# Mutating a minibinder against TcrA

The target was the bacterial transcriptional regulatory protein TcrA.

Target sequence: MTSDSACSTDACCSLRVLVVEDDPEVLEATLEALELLGHWATGVRSAEGAIDRFLEGAFDVLMADIGLPGLSGLELADKLQTRCGLPIIFATASQAPETPIAGTVWLCKPFSIEQLGDALRQAARLRPAPASPSTPLSPAPTLSSGALLAR

Starting binder sequence: MSRPKRIARRMLRRYRRGGVRSVKYIFRMLFGMEISTRELAQFLRNLATVEGESDVDRFSRDSARLVNVTDPRARRRFRQDALRLVRRILAQQ

Structure prediction before any mutation:
């Protein structure tokens, strides 16, 4: 067995995506699109189902429709981000807010496969580093950012 | 079997089982446009003929001819999108 887990394993570049979409045909289409992009994906049809199915550490990204019946995608995002900092892609027919919400990526319907891929790459970069800086190498933040020369 | 052919056959099976709406939704995700049921089936049959890079230009031309688009700019855009899609699929083999 290759215990080194080299990047050559098939799971190296794939994301594990939980999709929340109440329309079963849209859900099926979204899962297929994620597979076309090389990701592992599973789906539930409600925010309550997502909370019920959710296992901490099992997913890299949540993708949720804003307009879910019952508990909304925004309420779901708040619950899961508070618990574990899970990056969220919101799929919406409305325009994204002018001010980005931290930890989220907004994807306007209808979207292209390239736009979905871009959203997943953005969401993957939003995952928190394992713990904050465990031991700061430098003193507490000072004026360092303001001392940089203009580029 | 080439990856474009495997994908096409999977989508045709879903189409035949009555999942036309989900396959049309996938098409809209891929190309940003609507397609009739009849045109969609033919698009998937065309995709099923792609064995490798030598088939890509033919596929893109046949696809552009197939869709009911009167605006020449939109037709050229669709043709390029179809070409890019099948190249991406081939690259993932």
């Amino acid at each position: 067995m290759t215990s080194d887990s080299a990047c050559s394993t098939d799971a190296c570049c794939s994301l594990r995506v939980l999709v929340v979409e109440d329309d079963p045909e849209v859900l099926e289409a979204t899962l297929e699109a994620l597979e076309l992009l090389g990701h592992w994906a599973t789906g539930v049809r409600s925010a309550e189902g997502a909370i019920d199915r959710f296992l901490e550490g099992a997913f890299d990204v949540l993708m949720a429709d804003i307009g879910l019946p019952g508990l909304s995608g925004l309420e779901l995002a708040d619950k899961l981000q508070t618990r574990c900092g899970l990056p969220i892609i919101f799929a919406t027919a409305s325009q994204a807010p002018e001010t980005p919400i931290a930890g989220t990526v907004w994807l306007c319907k209808p979207f292209s496969i390239e736009q979905l891929g871009d959203a997943l790459r953005q969401a993957a970069r939003l995952r928190p580093a394992p713990a904050s800086p465990s031991t700061p190498l430098s003193p507490a933040p000072t004026l360092s950012s303001g001392a940089l020369l203009a580029r | 079997m080439s990856r474009p052919k495997r994908i096409a056959r999977r989508m045709l099976r879903r189409y035949r089982r009555g999942g036309v709406r989900s396959v049309k939704y996938i098409f809209r995700m891929l190309f940003g446009m609507e397609i009739s049921t009849r045109e969609l089936a033919q698009f998937l049959r065309n995709l099923a003929t792609v064995e490798g890079e030598s088939d890509v230009d033919r596929f893109s031309r046949d696809s552009a001819r197939l869709v009911n688009v009167t605006d020449p700019r939109a037709r050229r855009r669709f043709r390029q999108d179809a070409l890019r899609l099948v190249r991406r699929i081939l690259a993932q083999q």

All structures and binding outcomes described here were computed predictions, not measurements.

## Helix 2 and a loop outside the interface

In round 1, p.Arg21Asp/p.Met29Asp was predicted to diminish binding severely relative to the starting binder, the initial baseline. On binder helix 2, Arg21 had formed salt bridges with target Asp23 and Glu25. Met29 had rested against target Ala29, Ala33 and Phe111, with a backbone hydrogen bond to Ile113. The variant could not be placed reliably. Charge repulsion and burial of a carboxylate were both plausible causes, but the pair did not separate them.

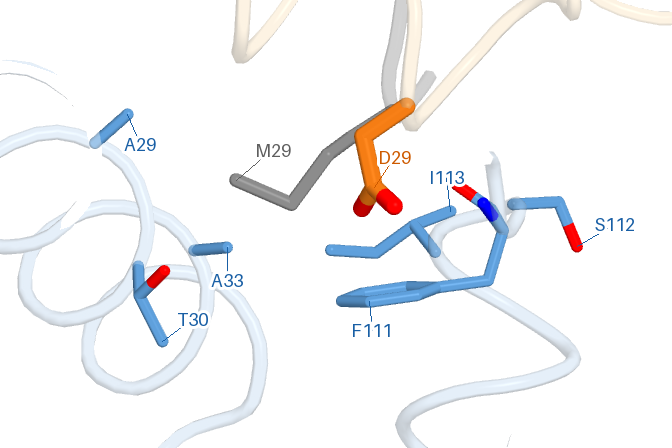
p.Met29Asp overlaid on the earlier pose near target Ala29, Ala33, Phe111 and Ile113, with the old side chain gray, the new one orange and target residues blue. These views use one predicted model apiece and draw its polar contacts as dashes; some don't hold up in repeat predictions, and the text doesn't count them.

Round 2 introduced p.Asn68Gly, which outperformed the baseline in silico and was carried forward. Neither residue at this loop position touched the target consistently. Elsewhere, target Leu36 gained binder Leu85 and Arg88 as partners and lost Ile7 and Gln92. Glycine may have let the loop settle differently, though no direct contact explained the gain.

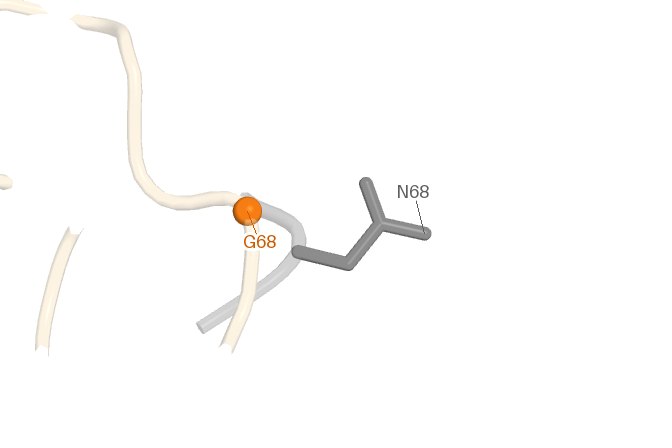
p.Asn68Gly, with the old binder overlaid on the new pose and no target residue close enough to draw.

## Helices 1 and 2 around target Ala29 and Glu32

With p.Arg10Pro, round 3 gave what was expected to be a much weaker binder. Arg10, on binder helix 1, had made a salt bridge to target Glu32, and the variant had no dependable binding mode. Proline removed the charge and, lacking a backbone NH, probably disturbed the helix too.

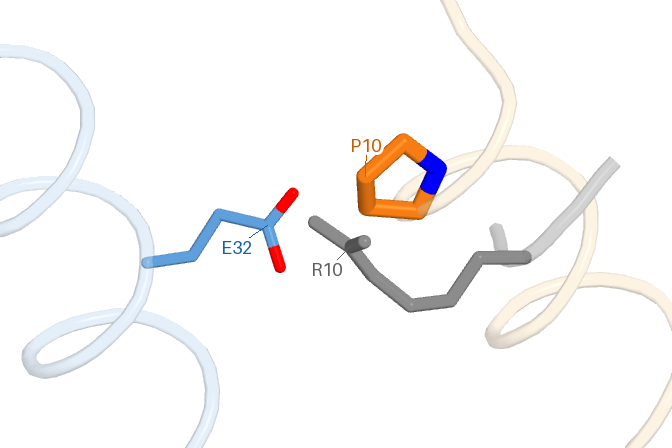
p.Arg10Pro beside target Glu32.

Round 4 tried p.Met29Tyr, which was predicted to destabilize the complex greatly. Binder Met29 had lain against target Ala33 and Phe111 while its backbone bonded to Ile113, and no convincing pose emerged with tyrosine. A site that accommodated a slim, flexible chain may have had no room for a rigid ring.

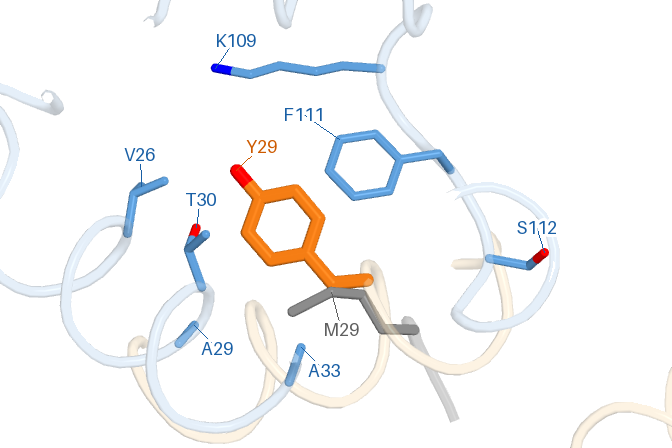
p.Met29Tyr among target Val26, Ala29, Thr30, Ala33 and Phe111.

The round 5 mutation, p.Ile26Gln, was predicted to be strongly deleterious. Ile26 on binder helix 2 had covered target Ala29 and part of Glu32, whereas the variant's placement was uncertain. A polar amide there would likely have shed water without finding hydrogen bonds in return.

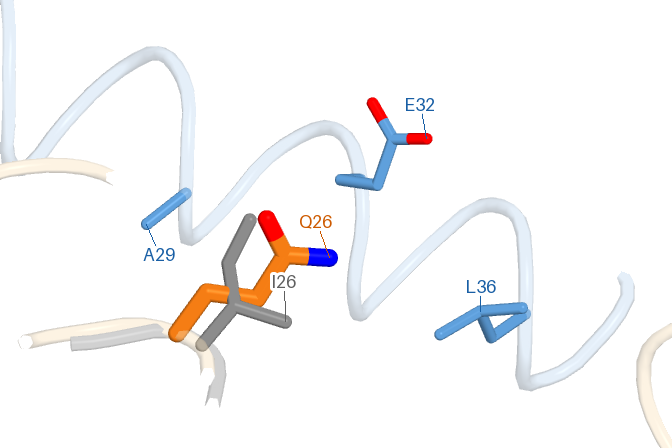
p.Ile26Gln facing target Ala29, Glu32 and Leu36.

In round 6, p.Tyr25Leu was predicted to boost binding substantially, and it joined the baseline. Both side chains on helix 2 contacted target Val26 and Ala29, while binder Met29 lost its contact with target Ala33. Leucine may have fitted these small nonpolar residues more easily, but the contacts did not explain so large a gain.

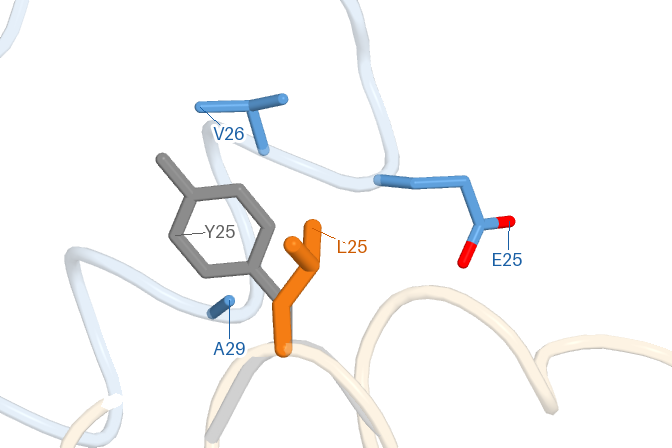
p.Tyr25Leu near target Glu25, Val26 and Ala29, with the old binder overlaid on the new pose.

Round 7, p.Arg10Phe, underperformed in silico by a wide margin. The ring still reached target Glu32 but could not form the salt bridge. Binder Met11 also lost touch with that glutamate, and Ser22 lost its hydrogen bonds to target Glu25, which paired with binder Arg21. Since phenylalanine suits a helix far better than proline, this suggested that the charge at position 10 mattered in itself.

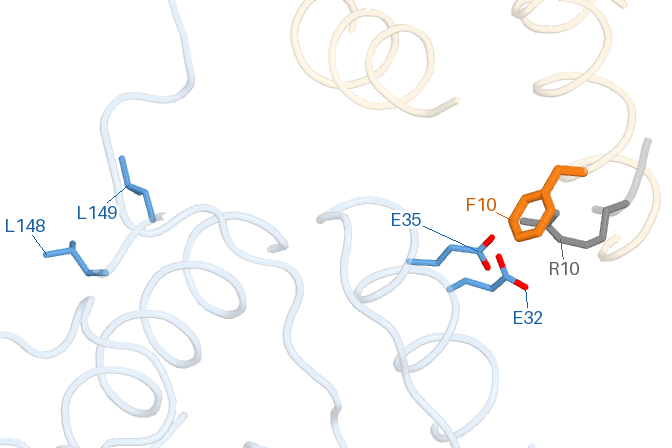
p.Arg10Phe with target Glu32, Glu35, Leu148 and Leu149.

Round 8 combined p.Arg13Asp/p.Arg14Asn and was predicted to diminish binding sharply. On binder helix 1, position 13 made no lasting target contact either way, while position 14 traded a salt bridge with target Glu28 for a hydrogen bond. Removing two positive charges and adding a negative one probably made the helix a poorer match for this acidic surface, though neither mutation was tested alone.

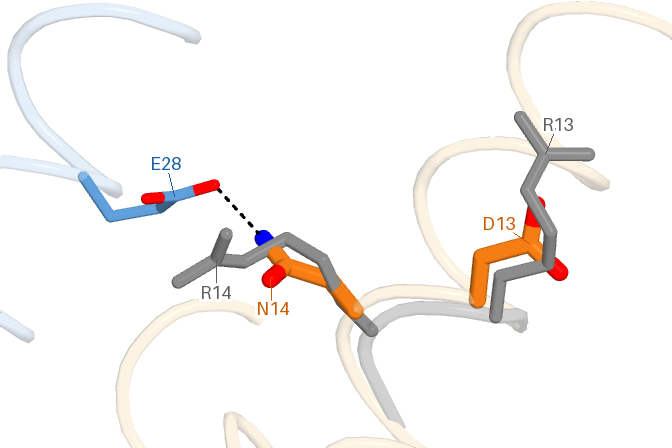
p.Arg13Asp/p.Arg14Asn with target Glu28, the old binder overlaid on the new pose.

## Around target Leu36, Ile113 and Glu114

In round 9, p.Leu30Ile was predicted to be neutral and was not kept. Both isomers on binder helix 2 met target Ile113, so the site apparently tolerated either branching pattern. Binder Asp81 no longer sat close to the like-charged target Glu114, with no evident benefit.

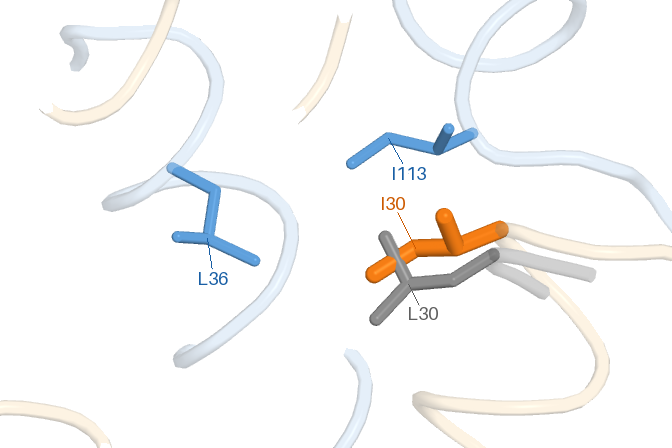
p.Leu30Ile beside target Leu36 and Ile113.

The round 10 variant, p.Ile7Phe/p.Ile26Leu, was expected to be a stronger binder and became the baseline. On helix 1, Ile7 had lacked a stable contact, whereas Phe7 reached target Glu32 and Leu36. Binder position 26 stayed against target Glu32 and exchanged Ala29 for Ala33. Broader nonpolar coverage of this target helix was a reasonable explanation, with the credit belonging to the pair.

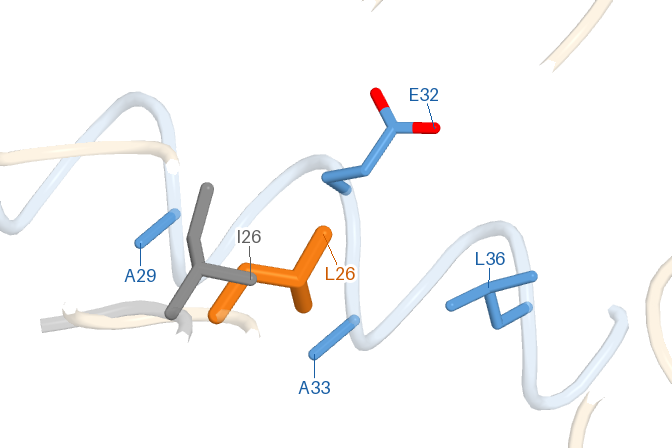
p.Ile26Leu against target Ala29, Glu32, Ala33 and Leu36.

Round 11 paired p.Leu25Tyr/p.Arg84Asn, which performed about the same in silico, so the baseline stood. Binder Leu25 had touched target Glu25 and Val26, and tyrosine returned to Val26 and Ala29. On binder helix 5, Asn84 only grazed target Glu114, where arginine had made a salt bridge. Given round 6, either leucine's advantage depended on its neighbors or the second mutation offset its loss. The contacts did not settle which.

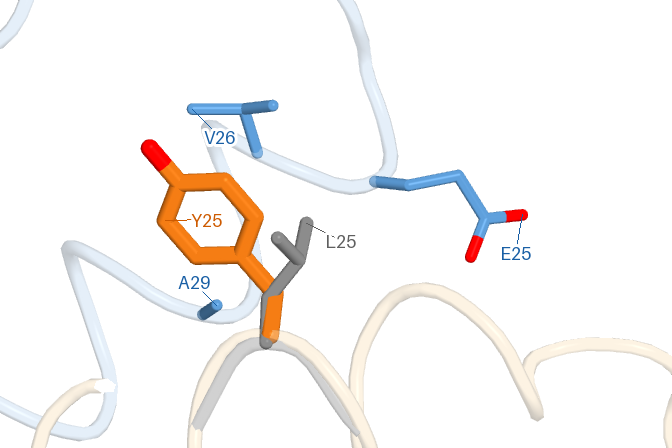
p.Leu25Tyr near target Glu25, Val26 and Ala29.

In round 12, p.Phe7Asp was predicted to destabilize the complex markedly. The ring's contacts with target Glu32 and Leu36 vanished, and aspartate found no regular partner, although binder Leu26 now reached Leu36. A short acidic side chain seemed ill suited to both the glutamate and the leucine.

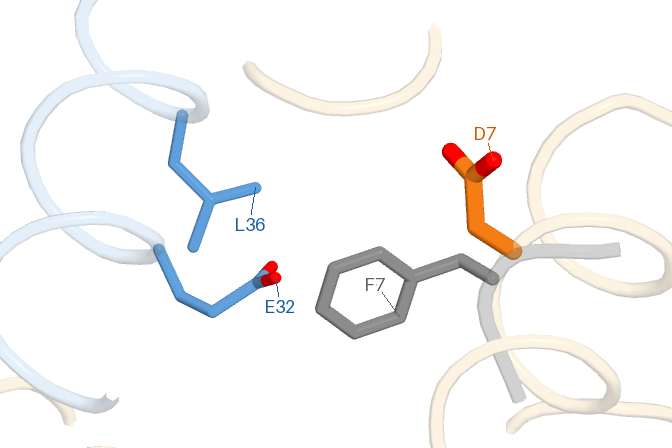
p.Phe7Asp beside target Glu32 and Leu36.

Round 13 brought p.Arg88Trp, which was predicted to leave binding essentially unchanged and was not retained. Arg88 on binder helix 5 had touched target Leu36 and paired with Glu114. Tryptophan lay across target Leu36, Leu37 and Ile113, so added nonpolar contact may have balanced the lost salt bridge.

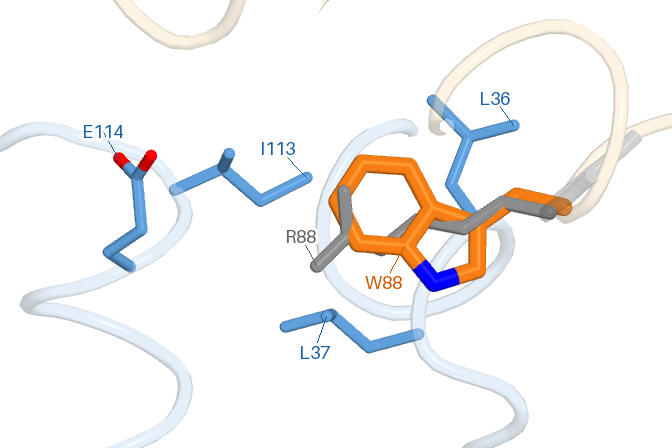
p.Arg88Trp with target Leu36, Leu37, Ile113 and Glu114.

For round 14, p.Leu26Lys/p.Leu30Glu was predicted to be highly deleterious. Binder Leu26 had sat against target Glu32 and Ala33, and Leu30 against target Leu36 and Ile113. No trustworthy pose remained. Burying two charges in this largely nonpolar patch probably cost more than any lysine attraction to Glu32 could repay.

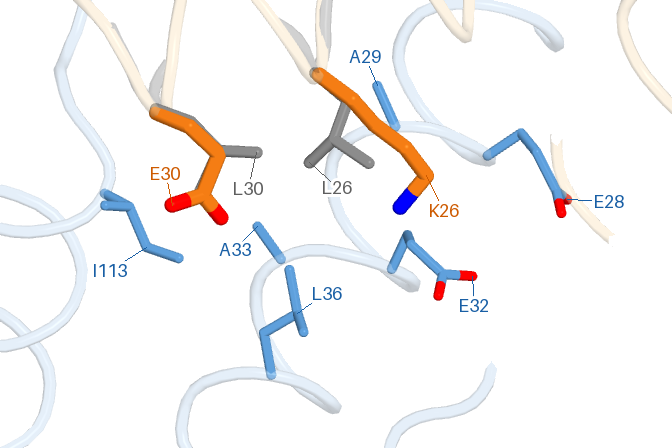
p.Leu26Lys/p.Leu30Glu overlaid on the earlier pose near target Glu32, Ala33, Leu36 and Ile113.

## The acidic stretch from target Asp23 to Glu35

In round 15, p.Phe7Arg/p.Arg14Tyr underperformed the baseline in silico. Binder Arg7 kept contact with target Leu36 and formed salt bridges to Glu32 and Glu35, the latter also pairing with binder Arg10. Tyr14 still leaned on target Glu28 but lacked arginine's bridges to Glu28 and Glu32. Salt bridges thus appeared not to be interchangeable, although each mutation's share was unknown.

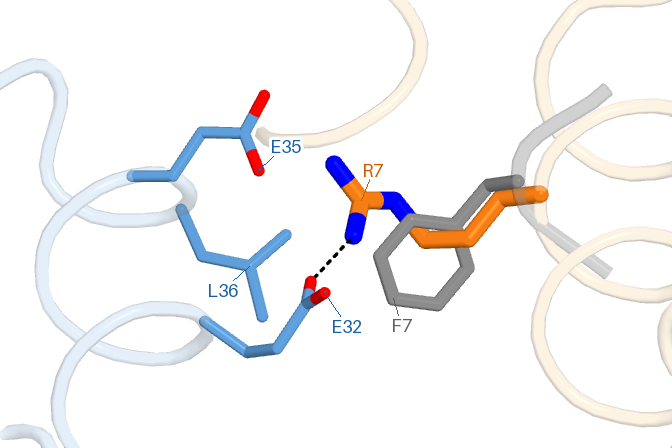
p.Phe7Arg facing target Glu32, Glu35 and Leu36.

Round 16, p.Arg73Glu/p.Gln92Arg, was predicted to be neutral and was set aside. Position 73 on binder helix 5 had no persistent target partner in either form. Near the binder's C-terminus, Gln92 had hydrogen-bonded to the backbone of target Glu35, while Arg92 formed a salt bridge with that residue and touched Leu36. An ion pair at a probably mobile chain end may have been worth little.

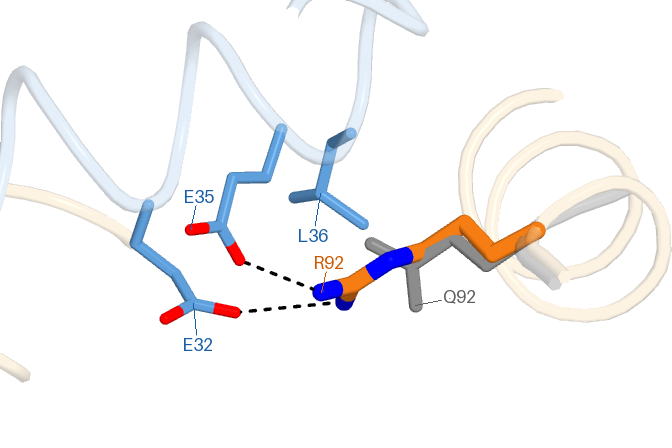
p.Gln92Arg near target Glu32, Glu35 and Leu36.

With p.Arg21Lys, round 17 roughly matched the baseline in silico and did not replace it. Lysine on binder helix 2 preserved the salt bridge to target Asp23 and the contact with Glu25, suggesting that either long, positive side chain could serve.

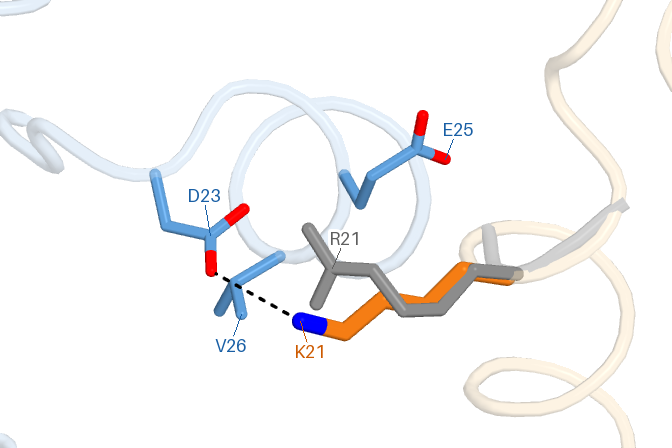
p.Arg21Lys beside target Asp23, Glu25 and Val26.

## The whole interface

The best design carried p.Ile7Phe/p.Tyr25Leu/p.Ile26Leu/p.Asn68Gly and was expected to be a much stronger binder than the starting one.

Final binder sequence: MSRPKRFARRMLRRYRRGGVRSVKLLFRMLFGMEISTRELAQFLRNLATVEGESDVDRFSRDSARLVGVTDPRARRRFRQDALRLVRRILAQQ

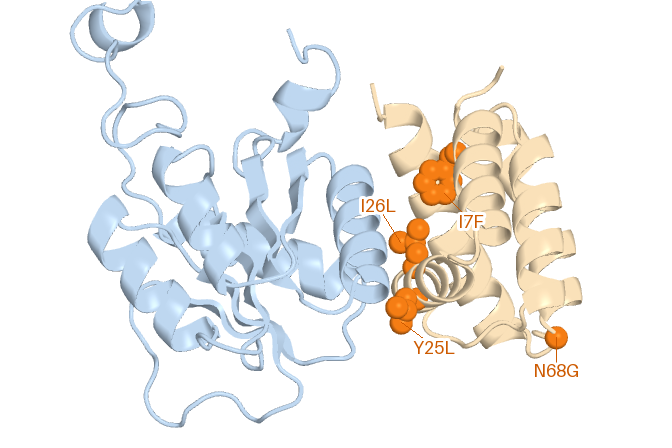
The final complex, with the target pale blue, the binder pale orange and side chains that differ from the start as orange spheres.

The predictions favored a nonpolar center on binder helix 2, with Leu25, Leu26, a flexible Met29 and leucine or isoleucine at 30 covering target Val26, Ala29, Ala33, Leu36, Phe111 and Ile113. The preference at 25 was less certain, since tyrosine was tolerated alongside Asn84. Binder Phe7 and Leu85 extended the coverage of target Leu36, and Gly68 apparently helped indirectly.

Around that center, the predictions favored positive side chains: binder Arg10 and Arg14 for target Glu32 and Glu28, and arginine or lysine at 21 for target Asp23. Binder positions 84, 88 and 92 seemed more forgiving. The changes to avoid, several seen only in pairs, were polar or charged residues at 26, 29 and 30, a bulky ring at 29, acidic residues facing the target's carboxylates, proline in helix 1, and loss of the arginines at 10 and 14.